Student: At this site on the HTH cro/C1-type domain-containing protein from Alphaproteobacteria, one arginine stands out, met by glutamates from both chains of the antibody Fv that serves as our binder.

The target sequence is: MDLNEVMAVNLRRIRHGKKLTQEELAHRTGLSTRHIGAIERAEMSATLTVLGQISEALDIDPREFLANTSPT

The starting Fv is: VH: QVQLQQSGPRLVRPSQTLSLTCAISGDSVSSFLVAWSWIRQSPSRGLEWLGRTEYQSEPFDDYAVSVKSRITVNPDTSRNQFTLQLNSVTPEDTALYYCARGGDGEIYDLHVLNYWGQGTLVTVSS VL: QSALTQPASVSGSPGQSITISCTGTSSDIGGNDDVSWYQQHPDKAPKVLLYEVSRRPSGVSSRFSGSKSGNTASLTISGLQAEDQADYHCSSADSSERVVFGGGTKLTVL

Co-folded model of the target and the binder:
Amino acid sequence: MDLNEVMAVNLRRIRHGKKLTQEELAHRTGLSTRHIGAIERAEMSATLTVLGQISEALDIDPREFLANTSPT
Amino acid sequence: QVQLQQSGPRLVRPSQTLSLTCAISGDSVSSFLVAWSWIRQSPSRGLEWLGRTEYQSEPFDDYAVSVKSRITVNPDTSRNQFTLQLNSVTPEDTALYYCARGGDGEIYDLHVLNYWGQGTLVTVSS
Amino acid sequence: QSALTQPASVSGSPGQSITISCTGTSSDIGGNDDVSWYQQHPDKAPKVLLYEVSRRPSGVSSRFSGSKSGNTASLTISGLQAEDQADYHCSSADSSERVVFGGGTKLTVL
């Protein structure tokens, strides 16, 4: 997977673990629901600024969005 | 070329559990960025999405509110399939049941159902 | 869950254009661009025509186009052909990512 796909998988997993809808995350970050969705579909490359906003809203280390997704 | 092959009973009695299986070829049930759904269709309700399972590092499931208390969708990586279990069925659960895959390398949106099984008509009747 | 509202039927003659509407709420159609259209011929599973309001998968004719305004999405079929005679379903994901469908529209090509 490329890094946009890695980001997409990790964002979707972390957001669901926090029990948030895409709309709720968009509200917390000041991003649009469409923007969150595009990142989760790997259709948009998140900027470092956007990565920082999301990680701050979710209270996690931004490196977790780029962490290896190896299943085993 | 993803293919979904359905199997399961055509007749189920009221109060029993409806169980259907969807076998996958050309893809893995544990693939990332895809989801595996069950949908049903009847003249009175049209198309009705029932639920899905997806891998996010382990299975993650989501269900329609109308069936949430009665439904389970289970992936089975060893057989490369996923199943529907719908408990406590009534005649109102009579429908044509489909399995489907959401998403692919072109359509990343997991809510978009771009591969469908052949359909299984299930009748709930005494 | 709220059903999306479609007209029960629509008709047109070969070569004409027709439009099918799909009305939801601010929780689904109005709240995001996660809107899809499916074509279903008799005794067949539905097939994706459009997703994200207006995007076409590979292999879908450019005669199919989509748009959205407020809580209403529209599918337009231009240059009607006999094989377009089918049922058409709209869908959206609601704010909880649950998929909802419209009631379906039967298109008759006269």

How do we judge an edit?

Tutor: Every structure and outcome here comes from a model's prediction of the interface, not from measurement. Each step is compared with the baseline, the best design so far, and numbering runs sequentially along each chain. Your arginine is target Arg12, a helix residue that forms salt bridges with heavy-chain Glu54 and light-chain Glu97.

Student: What does heavy-chain Y108W do in CDR-H3?

Tutor: It is expected to hurt. Tyr108 rests against target Arg41, whereas the tryptophan variant cannot be placed reliably on the target, so its contacts are unknown. The larger ring may fit poorly here. The baseline keeps tyrosine.

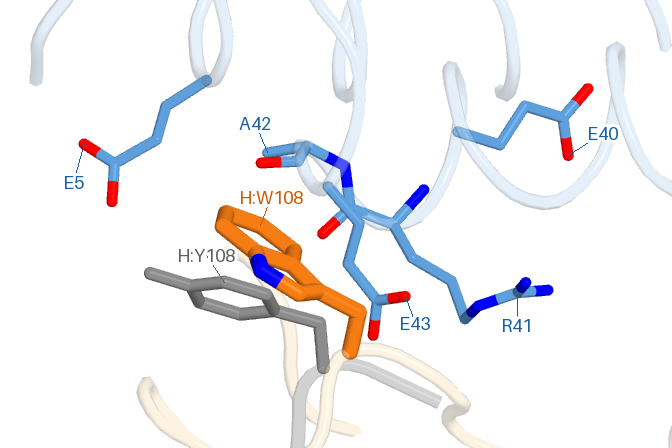
Heavy-chain Y108W is overlaid on the baseline pose, with the old side chain gray, the new one orange, and target residues including Arg41 and Glu43 blue. Each close-up shows one of several predicted models, with close polar atoms joined by dashes; some don't hold up in repeat predictions, and the text doesn't count them.

Student: And heavy-chain Q56S with F60D, both in CDR-H2?

Tutor: That pair ranks lower and is dropped. Gln56 lies along target Arg12, Arg13 and His16 and hydrogen-bonds to the histidine, which Phe60 also touches. The variant has no dependable placement. Both replacements are smaller and may leave this helix face uncovered, but their effects cannot be separated.

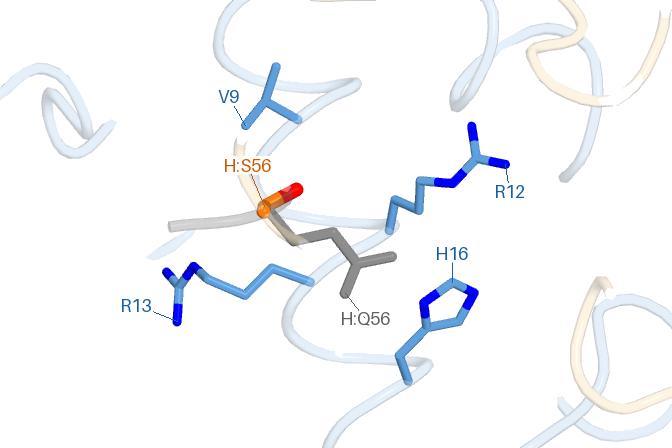
Heavy-chain Q56S is shown with target Val9, Arg12, Arg13 and His16.

Student: What about heavy-chain L110Y with light-chain E52D?

Tutor: The calculation disfavors them, so neither stays. Leu110 in CDR-H3 leans on target Arg12, while Glu52 in CDR-L2 forms a salt bridge with target Arg41. Tyrosine might crowd the first arginine and the shorter aspartate might miss the second, though the new geometry is too uncertain to tell.

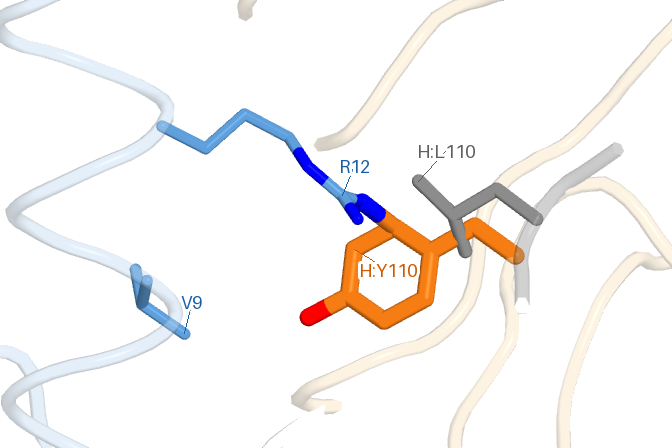
Heavy-chain L110Y appears beside target Val9 and Arg12.

Student: How does heavy-chain F60N fare with light-chain S96K?

Tutor: This step is predicted to destabilize the complex and is set aside. It removes the ring against target His16 and puts lysine in CDR-L3, where Ser96 only grazes target Thr21. No clear arrangement emerges. Losing the ring is a plausible cost, but so is adding positive charge near an arginine-rich site.

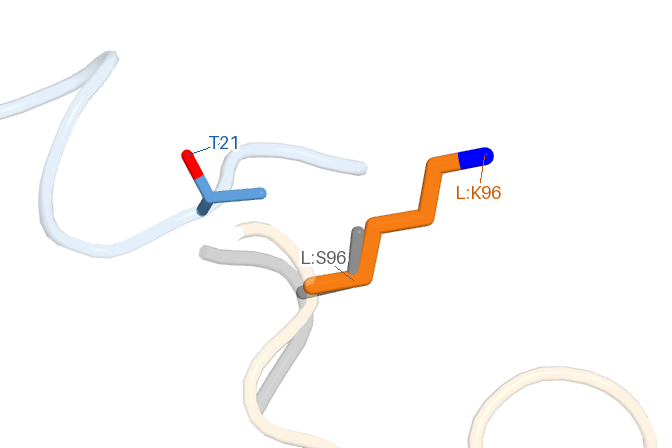
Light-chain S96K is overlaid on the baseline pose near target Thr21.

Student: What happens with heavy-chain D109N alone?

Tutor: It ranks about the same. Either side chain at this CDR-H3 position sits against target Arg41, suggesting that the contact does not need a negative charge. Elsewhere, light-chain Ser95 gains a backbone-to-backbone hydrogen bond with target Gln22, and heavy-chain Phe32 loses touch with target Met1. The baseline retains Asp109.

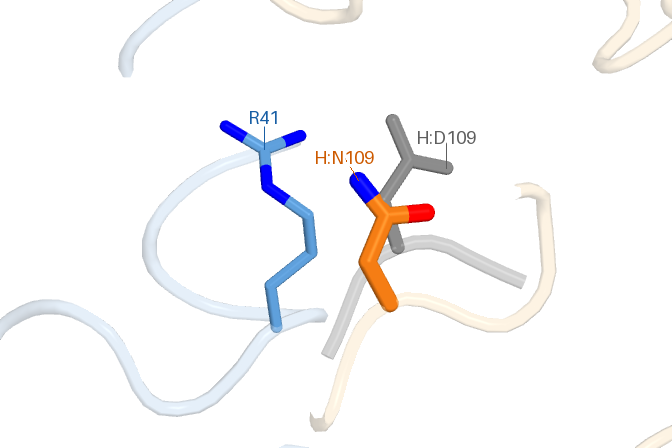
Heavy-chain D109N is drawn with target Arg41.

Student: And heavy-chain L110D?

Tutor: That is expected to hurt, so leucine stays. An aspartate might seem a natural partner for target Arg12, yet the variant finds no convincing position. Arginine also has a hydrocarbon stem and a flat face, and leucine may suit those better than another acid does.

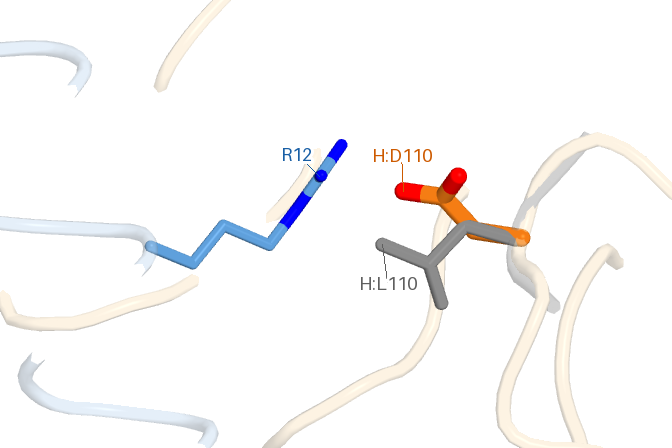
Heavy-chain L110D is superimposed on the baseline pose beside target Arg12.

Student: What comes of heavy-chain S57Y with light-chain D33M?

Tutor: The pair ranks higher and becomes the baseline. Ser57 in CDR-H2 only brushes target Arg13, but Tyr57 lies against Val9 on the target helix and Asn68, Thr69 and Ser70 in a target loop. In CDR-L1, Asp33 gives up its salt bridge with target Arg34, and methionine makes no lasting contact.

Neighbors shift too. Heavy-chain Leu33 gains target Ala8, heavy-chain Glu58 meets target Arg13, and heavy-chain Gln56 trades target Arg13 and His16, hydrogen bond included, for Val9. The tyrosine's broad contact is the likelier source of the gain, but neither edit is tested alone.

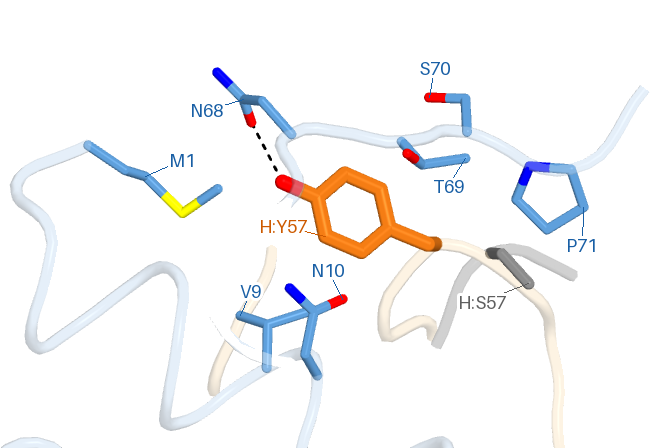
Heavy-chain S57Y is shown among target Met1, Val9, Asn10, Asn68, Thr69 and Ser70.

Student: How about heavy-chain Q56A together with D109N?

Tutor: They rank far lower and are discarded. In the baseline, Gln56 touches target Val9 and Arg12, and Asp109 touches target Arg41; the variant's contacts are unresolved. Since D109N alone is neutral in the starting design, suspicion falls on shortening Gln56, although the background now differs.

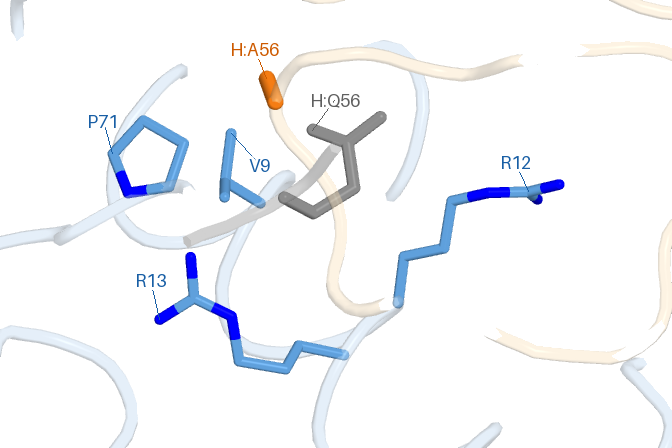
Heavy-chain Q56A appears with target Val9, Arg12 and Arg13.

Student: And heavy-chain Q56E with E58Q?

Tutor: The calculation strongly disfavors this swap, and the baseline stands. Net charge is unchanged, but the acid moves from position 58, beside target Arg13, to position 56, beside target Val9 and Arg12. A carboxylate may be costly to bury near valine, or missed beside Arg13. Without a trustworthy structure, both remain guesses.

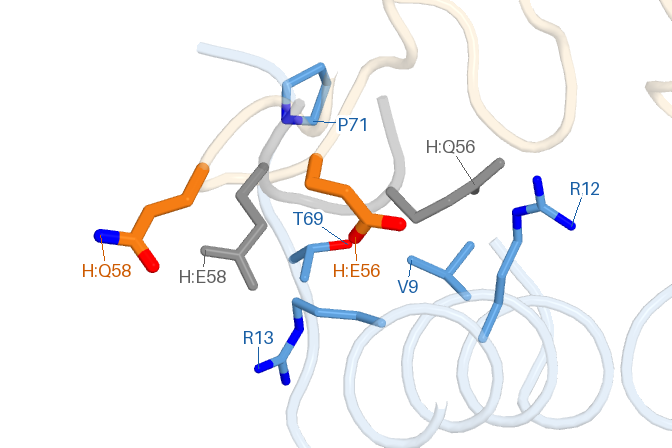
Heavy-chain Q56E and E58Q are drawn with target residues including Val9, Arg12 and Arg13.

Student: What do heavy-chain F60L and light-chain E97P do?

Tutor: They are predicted to destabilize the complex greatly, and neither is kept. Phe60 now covers target Arg12 and His16, while Glu97 in CDR-L3 forms salt bridges with target Arg12 and Arg15 and touches Gln22. The variant's placement is uncertain. Proline cannot supply those bridges and may bend the loop, and leucine lacks phenylalanine's flat face.

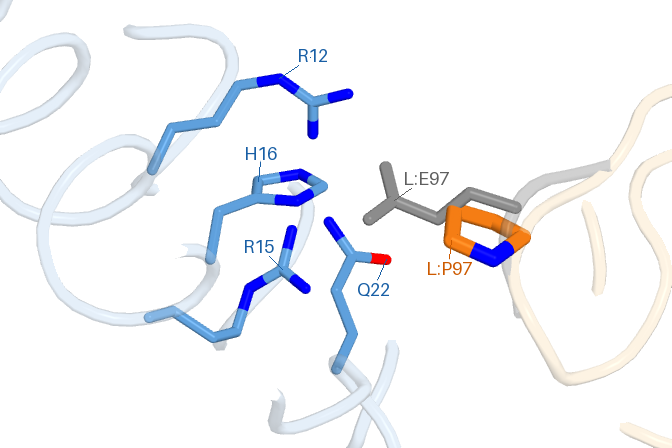
Light-chain E97P is overlaid on the baseline pose with target Arg12, Arg15, His16 and Gln22.

Student: What about heavy-chain E58L with light-chain E52K?

Tutor: That step is expected to hurt badly and is dropped. Glu58 lies against target Arg13, and light-chain Glu52 sits near the like-charged target Glu43. Lysine could in principle relieve that repulsion, but no reliable complex results. Perhaps losing two acids is too costly against so many target arginines.

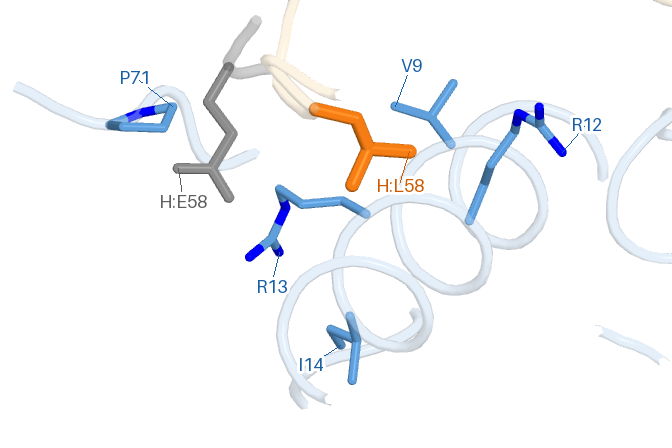
Heavy-chain E58L is laid onto the baseline pose near target Val9, Arg12 and Arg13.

Student: And heavy-chain H111D with light-chain E52R?

Tutor: This ranks far lower too, leaving the baseline unchanged. His111 in CDR-H3 has only a glancing contact with target Arg12. On paper each edit offers an opposite charge, to target Arg12 and Glu43 respectively, yet the model cannot settle on an arrangement. The contacts do not explain this result.

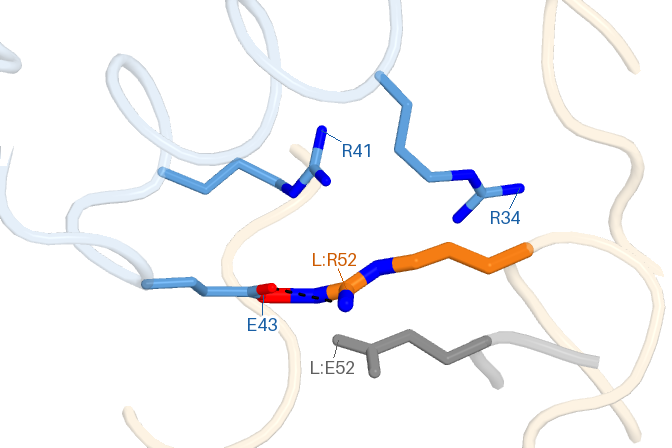
Light-chain E52R is shown with target Arg34, Arg41 and Glu43.

Student: How do heavy-chain E54R and L110F fare?

Tutor: They are heavily disfavored by the calculation and left behind. Both original residues touch target Arg12, with Glu54 in CDR-H2 supplying a salt bridge. The new contacts cannot be read, but an arginine there would probably repel Arg12, and phenylalanine may crowd it.

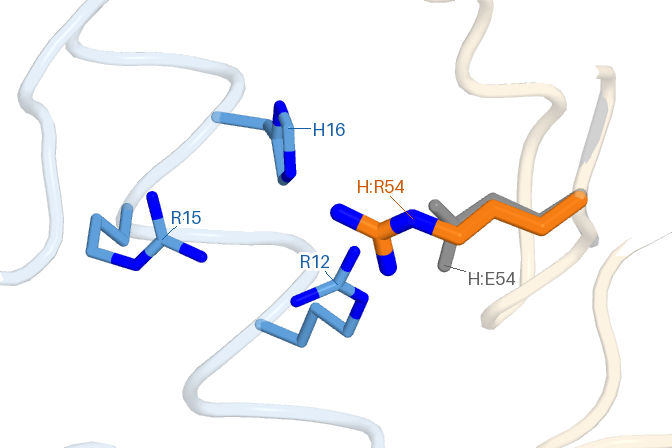
Heavy-chain E54R is superimposed on the baseline pose with target Arg12, Arg15 and His16.

Student: What does heavy-chain Y108R do?

Tutor: It ranks far higher and becomes the baseline. Going into this step, Tyr108 touches target Glu43. Arg108 keeps that contact, lies against target Arg41 and hydrogen-bonds to the backbone of target Ala42. Elsewhere, heavy-chain Tyr57 reaches target Met1, light-chain Glu97 hydrogen-bonds to target His16, and heavy-chain Gln56 leaves target Val9.

This edit comes alone, so the credit is clear. A flexible side chain with hydrogen-bond donors at its tip probably reaches that backbone better than tyrosine or tryptophan can, and nearby Glu43 may make its charge welcome.

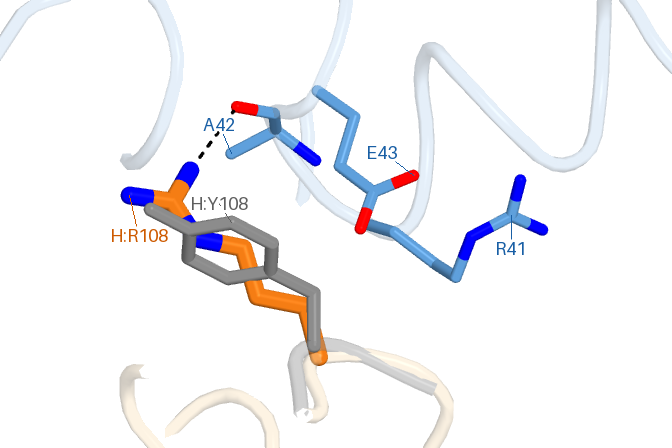
Heavy-chain Y108R is drawn with target Arg41, Ala42 and Glu43.

Student: And heavy-chain L33Y with R52Q?

Tutor: The pair is predicted to destabilize the complex severely and is not adopted. Leu33 in CDR-H1 nestles against target Glu5, Ala8 and Val9, while Arg52 in CDR-H2 lies near the like-charged target Arg12. The variant has no well-defined position. Tyrosine may be too bulky, or Arg52 may support the antibody's own loops despite the apparent repulsion.

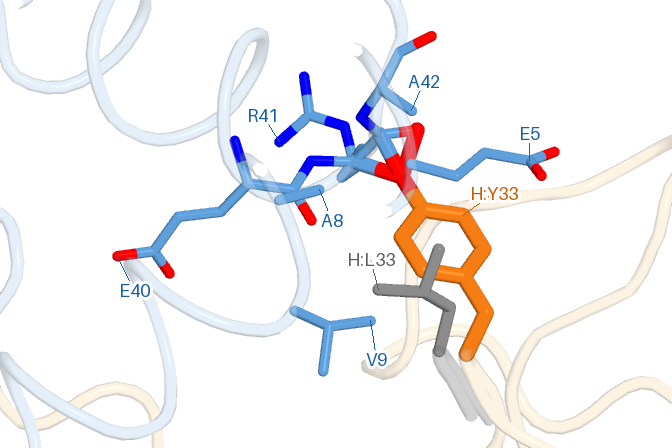
Heavy-chain L33Y appears with target residues including Glu5, Ala8 and Val9.

Student: What about light-chain N32F with E97G?

Tutor: They rank much lower, and both are dropped. Asn32 in CDR-L1 touches target Thr33, and Glu97 engages target Arg12, Arg15 and His16. The resulting complex is unclear, but glycine has no side chain to make those bonds. Both steps that remove Glu97 fare badly, suggesting that it matters, although each includes another edit.

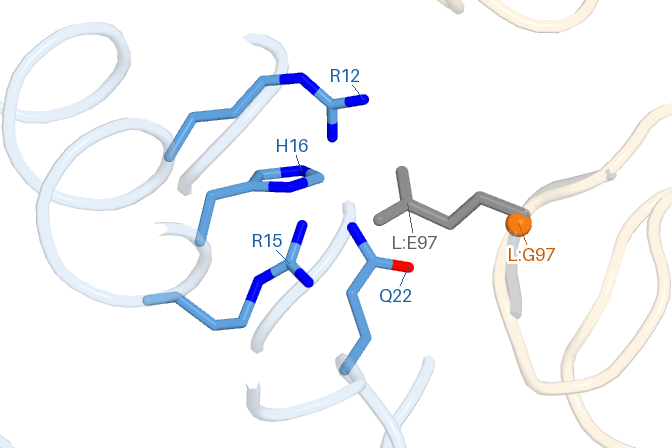
Light-chain E97G is overlaid on the baseline pose beside target Arg12, Arg15, His16 and Gln22.

Student: How does heavy-chain F60Y do with R108L?

Tutor: It is disfavored by the calculation, so the baseline holds. Tyr60 meets target His16 as phenylalanine does. Leu108 still touches target Glu43 but loses Arg41 and the hydrogen bond to Ala42. Heavy-chain Tyr57 also parts from target Met1 and Asn10, and light-chain Glu97 loses its hydrogen bond to target His16. The contacts point toward R108L as the cost without isolating it.

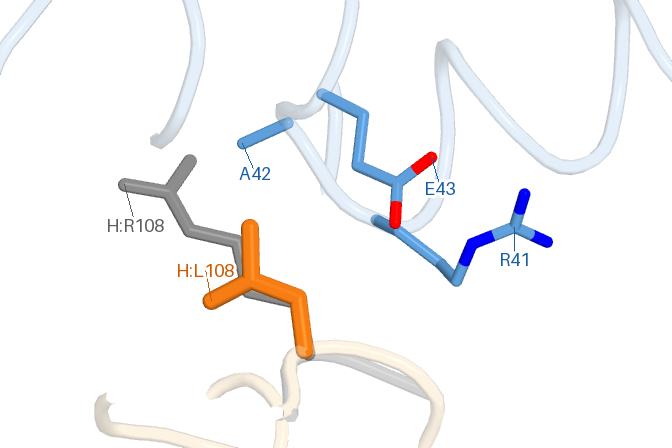
Heavy-chain R108L is shown with target Arg41, Ala42 and Glu43.

Student: And heavy-chain F32V?

Tutor: It is expected to make little difference. Valine at this CDR-H1 position touches target Met1 and Val9 just as phenylalanine does, so a smaller nonpolar group seems sufficient. The baseline keeps Phe32.

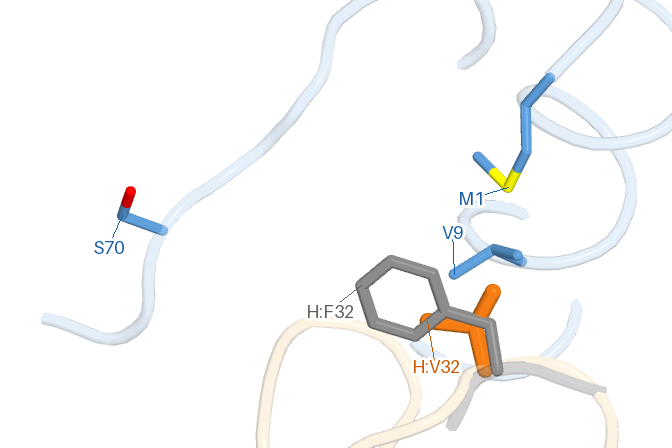
Heavy-chain F32V is drawn with target Met1, Val9 and Ser70.

Student: Which design ranks highest overall?

Tutor: The one carrying heavy-chain S57Y and Y108R with light-chain D33M. It ranks far above the start, and its interface is predicted with confidence.

Its sequence is: VH: QVQLQQSGPRLVRPSQTLSLTCAISGDSVSSFLVAWSWIRQSPSRGLEWLGRTEYQYEPFDDYAVSVKSRITVNPDTSRNQFTLQLNSVTPEDTALYYCARGGDGEIRDLHVLNYWGQGTLVTVSS VL: QSALTQPASVSGSPGQSITISCTGTSSDIGGNMDVSWYQQHPDKAPKVLLYEVSRRPSGVSSRFSGSKSGNTASLTISGLQAEDQADYHCSSADSSERVVFGGGTKLTVL

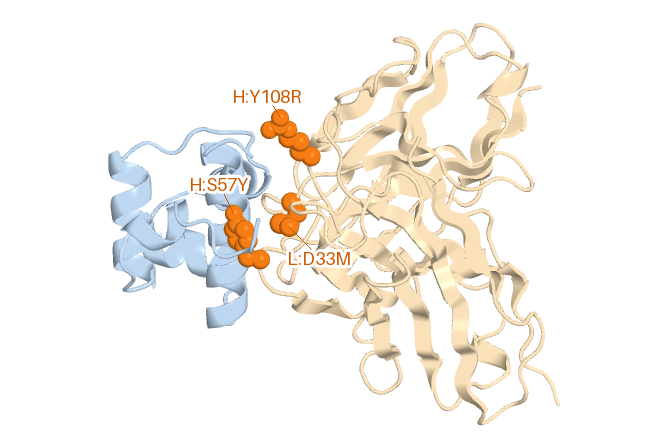
The whole final complex shows the target in pale blue and the binder in pale orange, with side chains that differ from the start as orange spheres.

Student: So what does this target want from a binder?

Tutor: Most clearly, the predictions favor arginine at heavy-chain position 108, reaching the backbone of target Ala42 between Arg41 and Glu43. They also appear to favor the broad ring of heavy-chain Tyr57, spanning target Val9 and the loop from Asn68 to Ser70.

Around target Arg12, they favor keeping the acids heavy-chain Glu54 and light-chain Glu97, along with nonpolar heavy-chain Leu110. Along that same target helix, the preferred heavy-chain residues are aliphatic Leu33, neutral Gln56, acidic Glu58 and aromatic Phe60, though that evidence comes from paired edits. Heavy-chain positions 32 and 109 tolerate valine and asparagine, respectively.

The predictions argue against tryptophan at heavy-chain 108, aspartate at heavy-chain 110 and, less directly, rings at heavy-chain 33 or 110 and shorter side chains at heavy-chain 56. They also discourage choosing a charge simply because an opposite one lies nearby, since the side chain seems to need the reach and shape to fit as well.